The target was a bacterial SnoaL-like domain-containing protein, or possibly a single domain of it, and the binder was a nanobody.

Target sequence: MKRKEFIRQLLRCVDARDAGTFLAFLSNDVTFRFGNSEAVRGKAEVHTVVDLFFQSIRSLRHDILEQWEQGDASICHGLVTYTRVDSSTLTVPFANIFNFKDELISEYYIFADVSELHKAPQLAHPTK

Starting nanobody: EVQLVESGGGLVQAGGSLRLSCVASGISLLSYHLAWYRQPPGNERDWVATITSKSTELADSVKGRFTVSRDNAKNTLYLQMNSLEPEDTATYYCWDIEYNIWGQGTLVTVSS

A model of the two together, with the target as the first chain:
Amino acid sequence: MKRKEFIRQLLRCVDARDAGTFLAFLSNDVTFRFGNSEAVRGKAEVHTVVDLFFQSIRSLRHDILEQWEQGDASICHGLVTYTRVDSSTLTVPFANIFNFKDELISEYYIFADVSELHKAPQLAHPTK
Amino acid sequence: EVQLVESGGGLVQAGGSLRLSCVASGISLLSYHLAWYRQPPGNERDWVATITSKSTELADSVKGRFTVSRDNAKNTLYLQMNSLEPEDTATYYCWDIEYNIWGQGTLVTVSS
């Protein structure tokens, strides 16, 4: 389905940490929520929060396991692997719910437990 | 083999107009999601516009001055730029989202 490919391309842009190209997938009035964070509205606000998140990690990669569509809703789930700035990794399950308006994403909800992603500043000395 | 080629850039005075073209080869621009981006000198790429089969969305900074269209018979995406300002100076790129193909860009310079 073309909508499934559109979402795969979206996640490729996210995995490239390209917050600018990510915006082309969204409606101007998008609502976006990442995990337990408060939802934000509008492309400028989304760009800001996504760019800050990308700055906090070295890289990420989504592995989509399944995708579903019903009407203007799309869901995907799988595993996301984050590489921290210290090169350690965290792999967690994720699910995304998308709602479309005029073939653009108008609602984008990310469900993933990233509570272990950002630990306190490194307590172990690198020479240990 | 699959390429997008932008053209129509150049030097123009503030208040002027330009029409950019993006011609596809090796694919049909009947795909549903096309975009224009611009990269000002020394800056990151900025989103300008997205065209779907149902709508066109424009960045707030260009609303009312720019319009986007496509001509499927010529396999071409257009960006009509009116009332140009020096802040519009950038290299303009077209992007086919589903194929993830970018053009090489066309430079627009707006002088005061």
């Amino acid at each position: 389905m073309k909508r499934k490919e559109f979402i795969r391309q979206l996640l490729r842009c996210v995995d490239a940490r390209d917050a600018g190209t990510f915006l082309a997938f969204l409606s101007n009035d998008v609502t976006f929520r990442f995990g337990n964070s408060e939802a934000v509205r509008g492309k400028a606000e989304v760009h800001t929060v996504v760019d800050l998140f990308f700055q906090s990690i070295r890289s990420l990669r989504h592995d989509i396991l399944e995708q579903w569509e019903q009407g203007d809703a799309s869901i995907c789930h799988g595993l996301v692997t984050y590489t921290r700035v210290d090169s350690s990794t965290l792999t967690v399950p994720f699910a995304n719910i998308f709602n479309f308006k005029d073939e653009l994403i108008s609602e984008y909800y990310i469900f993933a437990d990233v509570s272990e992603l950002h630990k306190a500043p490194q307590l172990a000395h690198p020479t240990k | 083999e699959v390429q997008l080629v932008e053209s129509g850039g150049g030097l123009v005075q503030a208040g002027g107009s330009l029409r950019l073209s993006c011609v596809a080869s090796g694919i049909s621009l009947l795909s549903y999601h096309l975009a224009w981006y611009r990269q000002p000198p020394g800056n990151e790429r900025d989103w300008v516009a997205t065209i779907t089969s149902k709508s066109t969305e424009l960045a707030d900074s260009v609303k009312g001055r720019f319009t986007v269209s496509r001509d499927n018979a010529k396999n071409t995406l257009y960006l009509q730029m009116n009332s140009l300002e020096p802040e519009d100076t950038a290299t303009y790129y077209c992007w086919d989202i589903e194929y993830n193909i970018w053009g090489q860009g066309t430079l627009v310079t707006v002088s005061s």

The site was mostly helical, taking in target residues K2, E5, F6, Q9, R12, C13, G20 to F22, A24, F25 and K43, along with loops at L26 to N28 and D102 to E103, and L104 on a strand. Numbering runs sequentially along each chain, without an antibody scheme. Nothing was tested at the bench: all structures and changes in binding came from computation.

In the starting design, which was the first baseline, CDR1 met target K2, F6 and E103, and CDR2 lay along the two loops. CDR3 residues W95 and I97 sat against a hydrophobic patch around target A24 and F25, while framework Y37, W47 and W102 covered its surroundings.

The first variant, S55→L in CDR2, was expected to be a much weaker binder. The serine had only grazed target D102, and with leucine no reliable complex emerged. A larger, greasy side chain may have been a poor neighbour for that carboxylate.

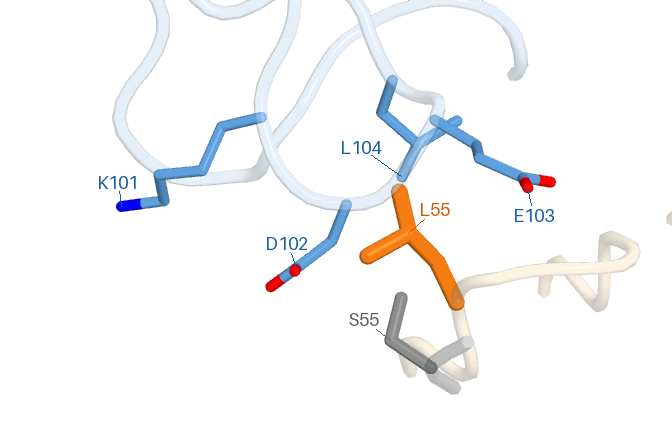
S55→L overlaid on the baseline pose near target K101 to L104, with the old side chain gray, the new one orange and target residues blue. Here and below, any dashes link polar atoms that lie close in one sampled model; the text counts only contacts that most of the models share.

With T50→P, S55→N and L58→W together in CDR2, predicted affinity decreased sharply. T50 had hydrogen-bonded to the backbone of target A24, and the backbone of L58 to target N28, but the variant could not be placed with confidence. Proline cannot donate a hydrogen bond and fits strands badly, which made it a suspect, although its effect was not isolated.

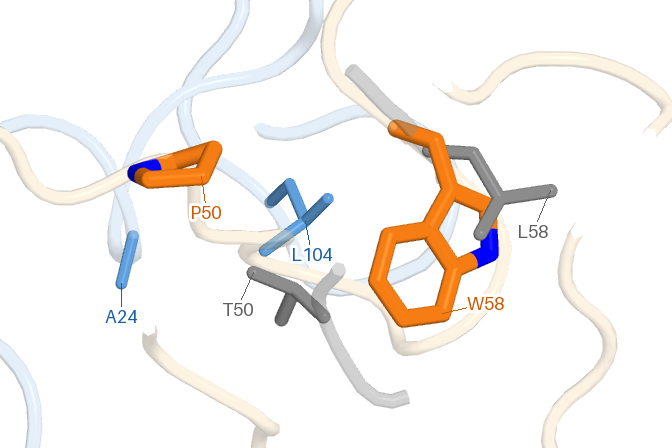
T50→P and L58→W overlaid on the baseline pose, with target A24 and L104.

Combining A35→P in CDR1 with E57→W and L58→F in CDR2 also gave a much weaker predicted binder. A35 had hardly reached target A24, whereas E57 had packed against target S27, N28 and L104 and bonded to the N28 backbone. No dependable pose remained, perhaps because of the proline or the bulk at position 57.

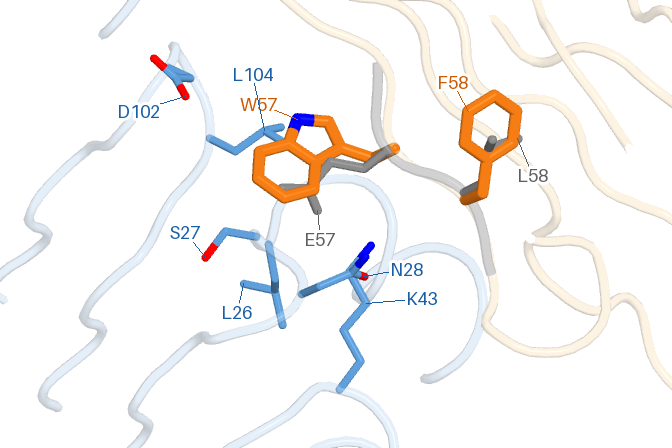
E57→W and L58→F overlaid on the baseline pose, near target S27, N28 and L104.

Y32→N in CDR1 produced a large increase in predicted affinity. The tyrosine had rested against target K2, which the asparagine only brushed. Reduced contact did not by itself explain the gain, though the ring may have been awkward to accommodate there. This variant became the baseline.

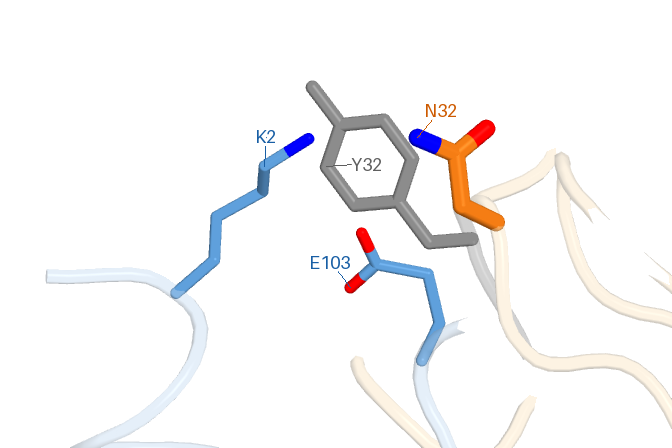
Y32→N beside target K2 and E103.

A variant with T52→S and E57→Q in CDR2 and E98→A in CDR3 was expected to bind far more weakly. T52 had bonded to the backbone of target D102 and packed against E103 and L104, E57 had held the N28 loop, and E98 had lain just within reach of target K2 and Q9. The substitutions removed a methyl group and two negative charges, and without a credible pose their effects could not be separated.

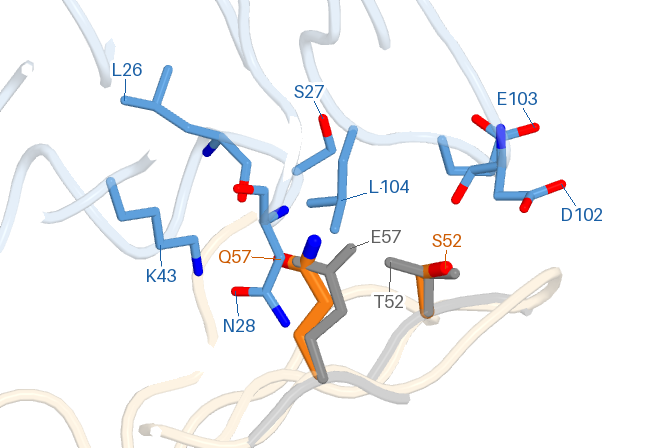
E57→Q and T52→S overlaid on the baseline pose, with target L26 to N28 and D102 to L104.

Predicted affinity increased with N32→E, S55→N and L58→F. E32 turned a glancing contact with target K2 into a salt bridge. N55 packed against target D102 as the serine had, and F58 restored the backbone hydrogen bond to target N28, which had faded in the baseline. Binder I97 lost contact with target A24. The salt bridge was an attractive explanation, but none of the three was tried alone. All were carried forward.

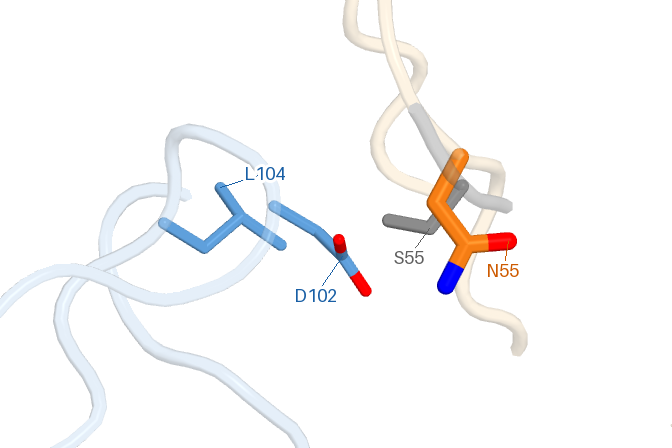
S55→N beside target D102 and L104.

S31→D in CDR1 was expected to make a stronger binder again. The serine had made no persistent contact, whereas D31 hydrogen-bonded to target K2 through its own backbone, and binder E98 gained packing against target E5. Since the new bond did not use the carboxylate, the side chain may have helped by positioning the loop or adding negative charge near the lysine. The baseline now carried D31, E32, N55 and F58.

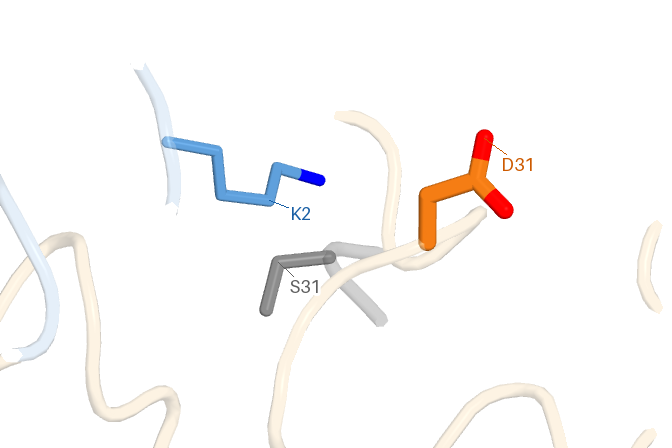
S31→D near target K2, with the previous binder overlaid on the new pose.

For I97→F in CDR3, predicted affinity decreased steeply. The phenylalanine kept the isoleucine's contacts with target F6 and F25 and added A24, and binder H33 gained a hydrogen bond to target E103. However, CDR2 lost the T52 bond to the D102 backbone, the packing of T50 on A24 and that of K54 on D102. The larger ring probably shifted the nanobody at CDR2's expense.

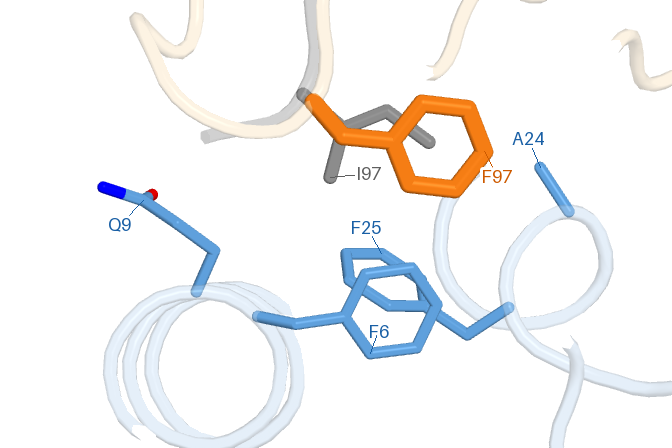
I97→F among target F6, Q9, A24 and F25.

N100→A, also in CDR3, left a much weaker predicted binder. In this baseline the asparagine packed against target R12 and hydrogen-bonded to it, while alanine merely skimmed Q9. A bond regained between binder Y37 and the target A24 backbone did not compensate, suggesting that the polar contact with the arginine mattered.

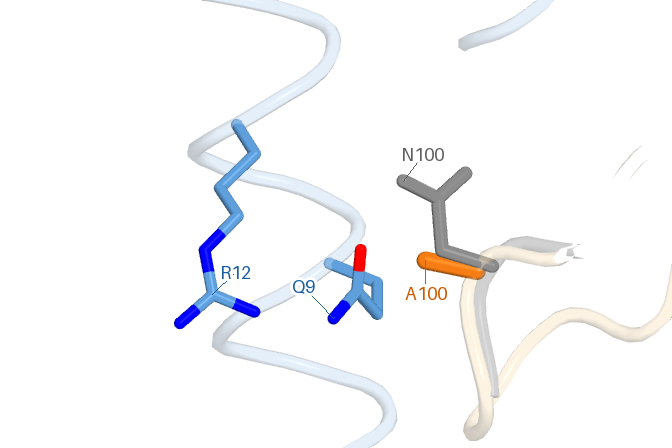
N100→A near target Q9 and R12.

The more conservative I97→L decreased predicted affinity. Leucine retained target F25 but exchanged F6 for A24, and binder T50 again lost its packing on A24. As the two side chains are the same size, the patch seemed to prefer isoleucine's branching pattern.

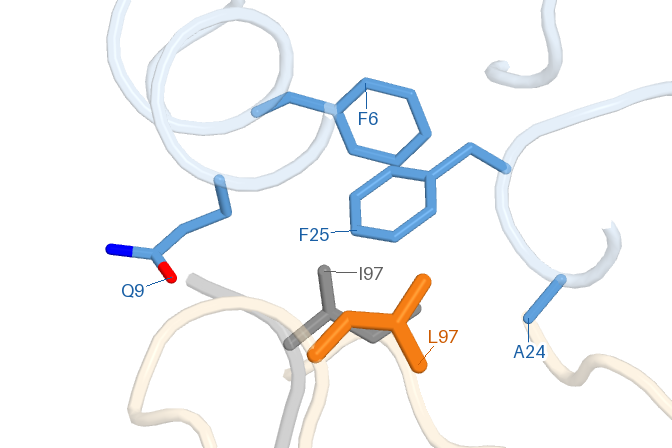
I97→L among target F6, Q9, A24 and F25.

Making E57→D, I97→F and N100→Y at once lowered predicted affinity greatly. No trustworthy pose was found to replace the contacts these residues had made with the target's N28 loop, hydrophobic patch and R12. I97→F had already been costly alone, so little could be concluded about the other two.

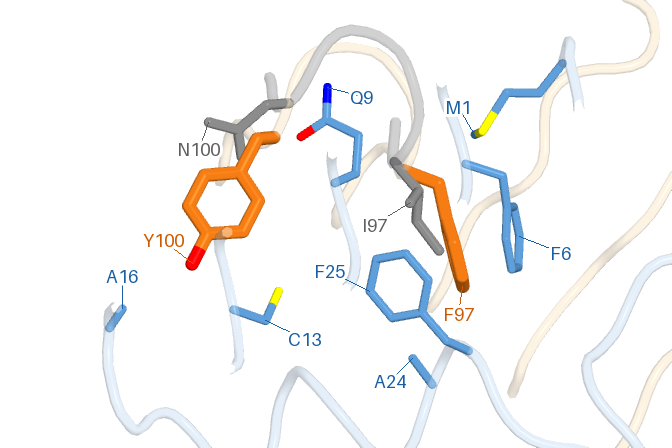
I97→F and N100→Y, with target residues including F6, Q9, C13 and F25.

E98→N was expected to be a weaker binder. The glutamate had packed against target K2, E5 and F6, and the asparagine made only marginal contact with those residues and Q9. Shorter reach and the loss of negative charge near K2 could both have contributed.

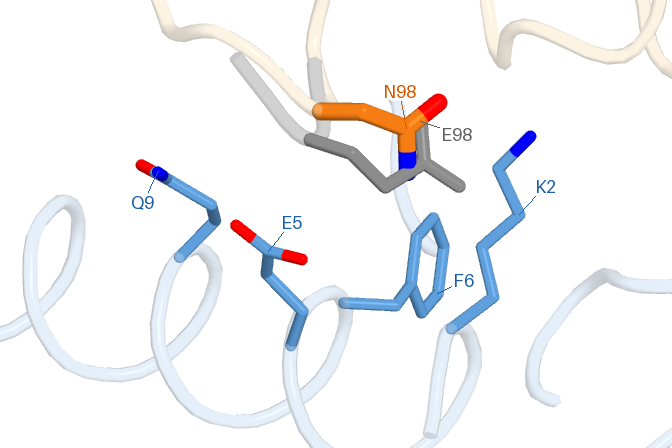
E98→N facing target K2, E5, F6 and Q9.

A large decrease in predicted affinity followed D31→S, N55→S and N100→S, the first two being returns to the starting sequence. S31 lost the backbone bond to target K2, S55 packed against target D102, and S100 gave up target R12 for a faint contact with Q9. Binder T50 and E98 also lost packing on A24 and E5, respectively. The result agreed with the single substitutions at 31 and 100, without showing how the cost was shared.

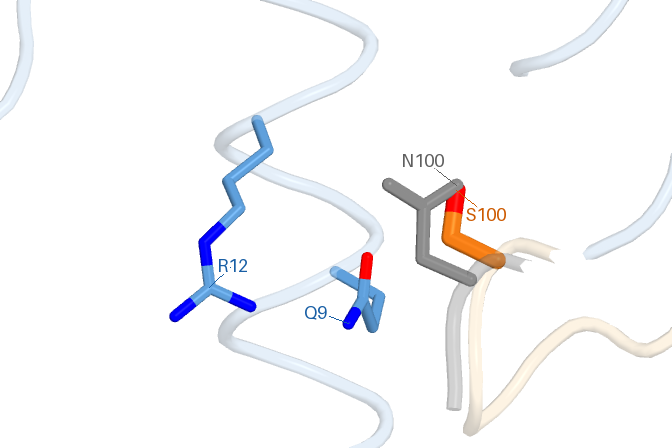
N100→S near target Q9 and R12.

On its own, T52→S gave a weaker predicted binder. Serine preserved the hydrogen bond to the target D102 backbone and the contact with E103, but no longer packed against L104. That pointed to threonine's methyl group as a small, useful hydrophobic contact.

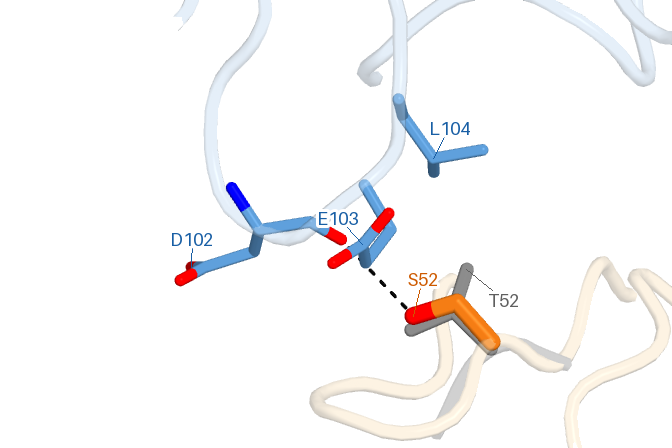
T52→S beside target D102, E103 and L104.

Predicted affinity decreased substantially with E98→Y. Of the glutamate's three partners, tyrosine kept only target K2. Binder I97 picked up target A24, but T50 lost its packing there and N100 lost its bond to R12. The ring appeared to disturb neighbouring contacts and, like asparagine, offered the lysine no charge.

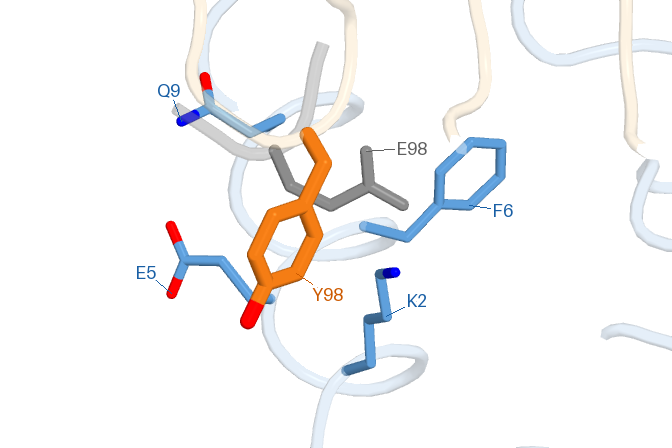
E98→Y facing target K2, E5, F6 and Q9.

The CDR2 set T52→L, S53→E and E57→L was expected to be a far weaker binder. Its placement on the target was unresolved. The leucines removed both side chains that had bonded to the D102 and N28 backbones, and E53 put an acid where serine had grazed target E103. Any of these could have been responsible.

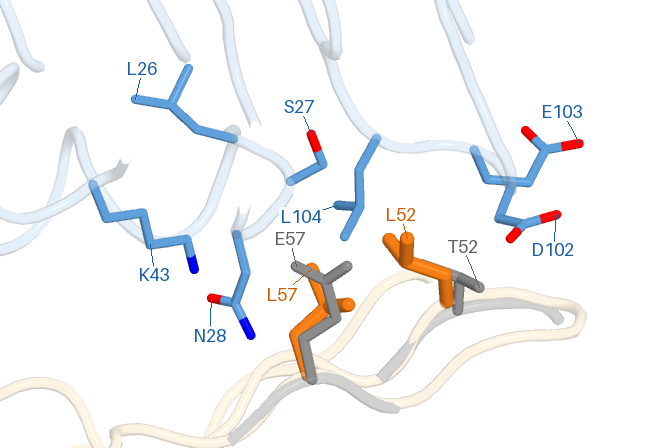
E57→L and T52→L overlaid on the baseline pose, with target L26 to N28 and D102 to L104.

Lengthening the amide with N100→Q caused a large drop in predicted affinity. Glutamine left target R12 to pack against Q9, bonding to both its side chain and backbone. Binder H33 switched its hydrogen bond from the backbone of target E103 to the side chain, and E98 lost its packing on E5. The new bonds apparently could not replace the arrangement that asparagine supported.

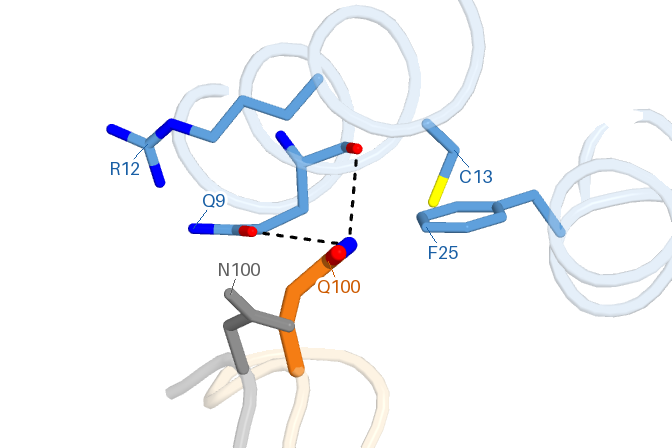
N100→Q among target Q9, R12, C13 and F25.

The best design overall was the baseline established by S31→D. It differed from the start by S31→D, Y32→E, S55→N and L58→F, had a confidently modelled interface, and was expected to be a much stronger binder.

Final nanobody: EVQLVESGGGLVQAGGSLRLSCVASGISLLDEHLAWYRQPPGNERDWVATITSKNTEFADSVKGRFTVSRDNAKNTLYLQMNSLEPEDTATYYCWDIEYNIWGQGTLVTVSS

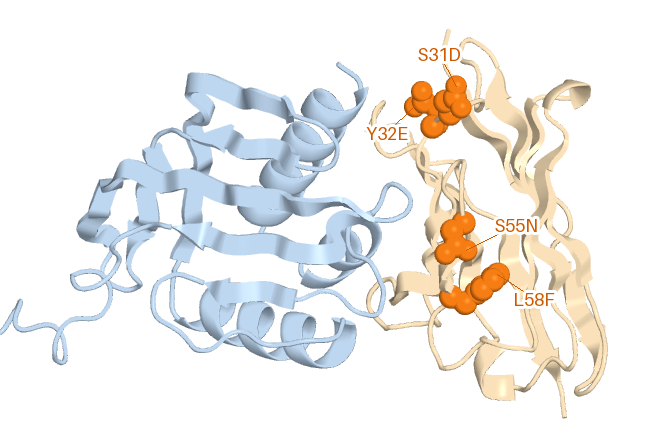
The final complex, with the target pale blue, the binder pale orange and side chains that differ from the start as orange spheres.

Taken together, the predictions favored acidic binder residues around target K2: aspartate at 31, glutamate at 98 and, on less direct evidence, glutamate at 32. They favored isoleucine at 97 against target F6 and F25, asparagine at 100 for R12, and threonine at 52 to engage both the D102 backbone and L104. Binder H33, Y37, W47, W95 and W102 carried much of the remaining interface but were never varied. T50 and E57 bonded to the target backbone and were changed only in combinations, all of them unfavorable. The predictions argued against aromatic rings at 32, 97 and 98, leucine at 55 or 97, and shorter or longer replacements at 100, and more tentatively against prolines at 35 and 50. Extra contacts at one position were not favored when they came at the cost of those nearby.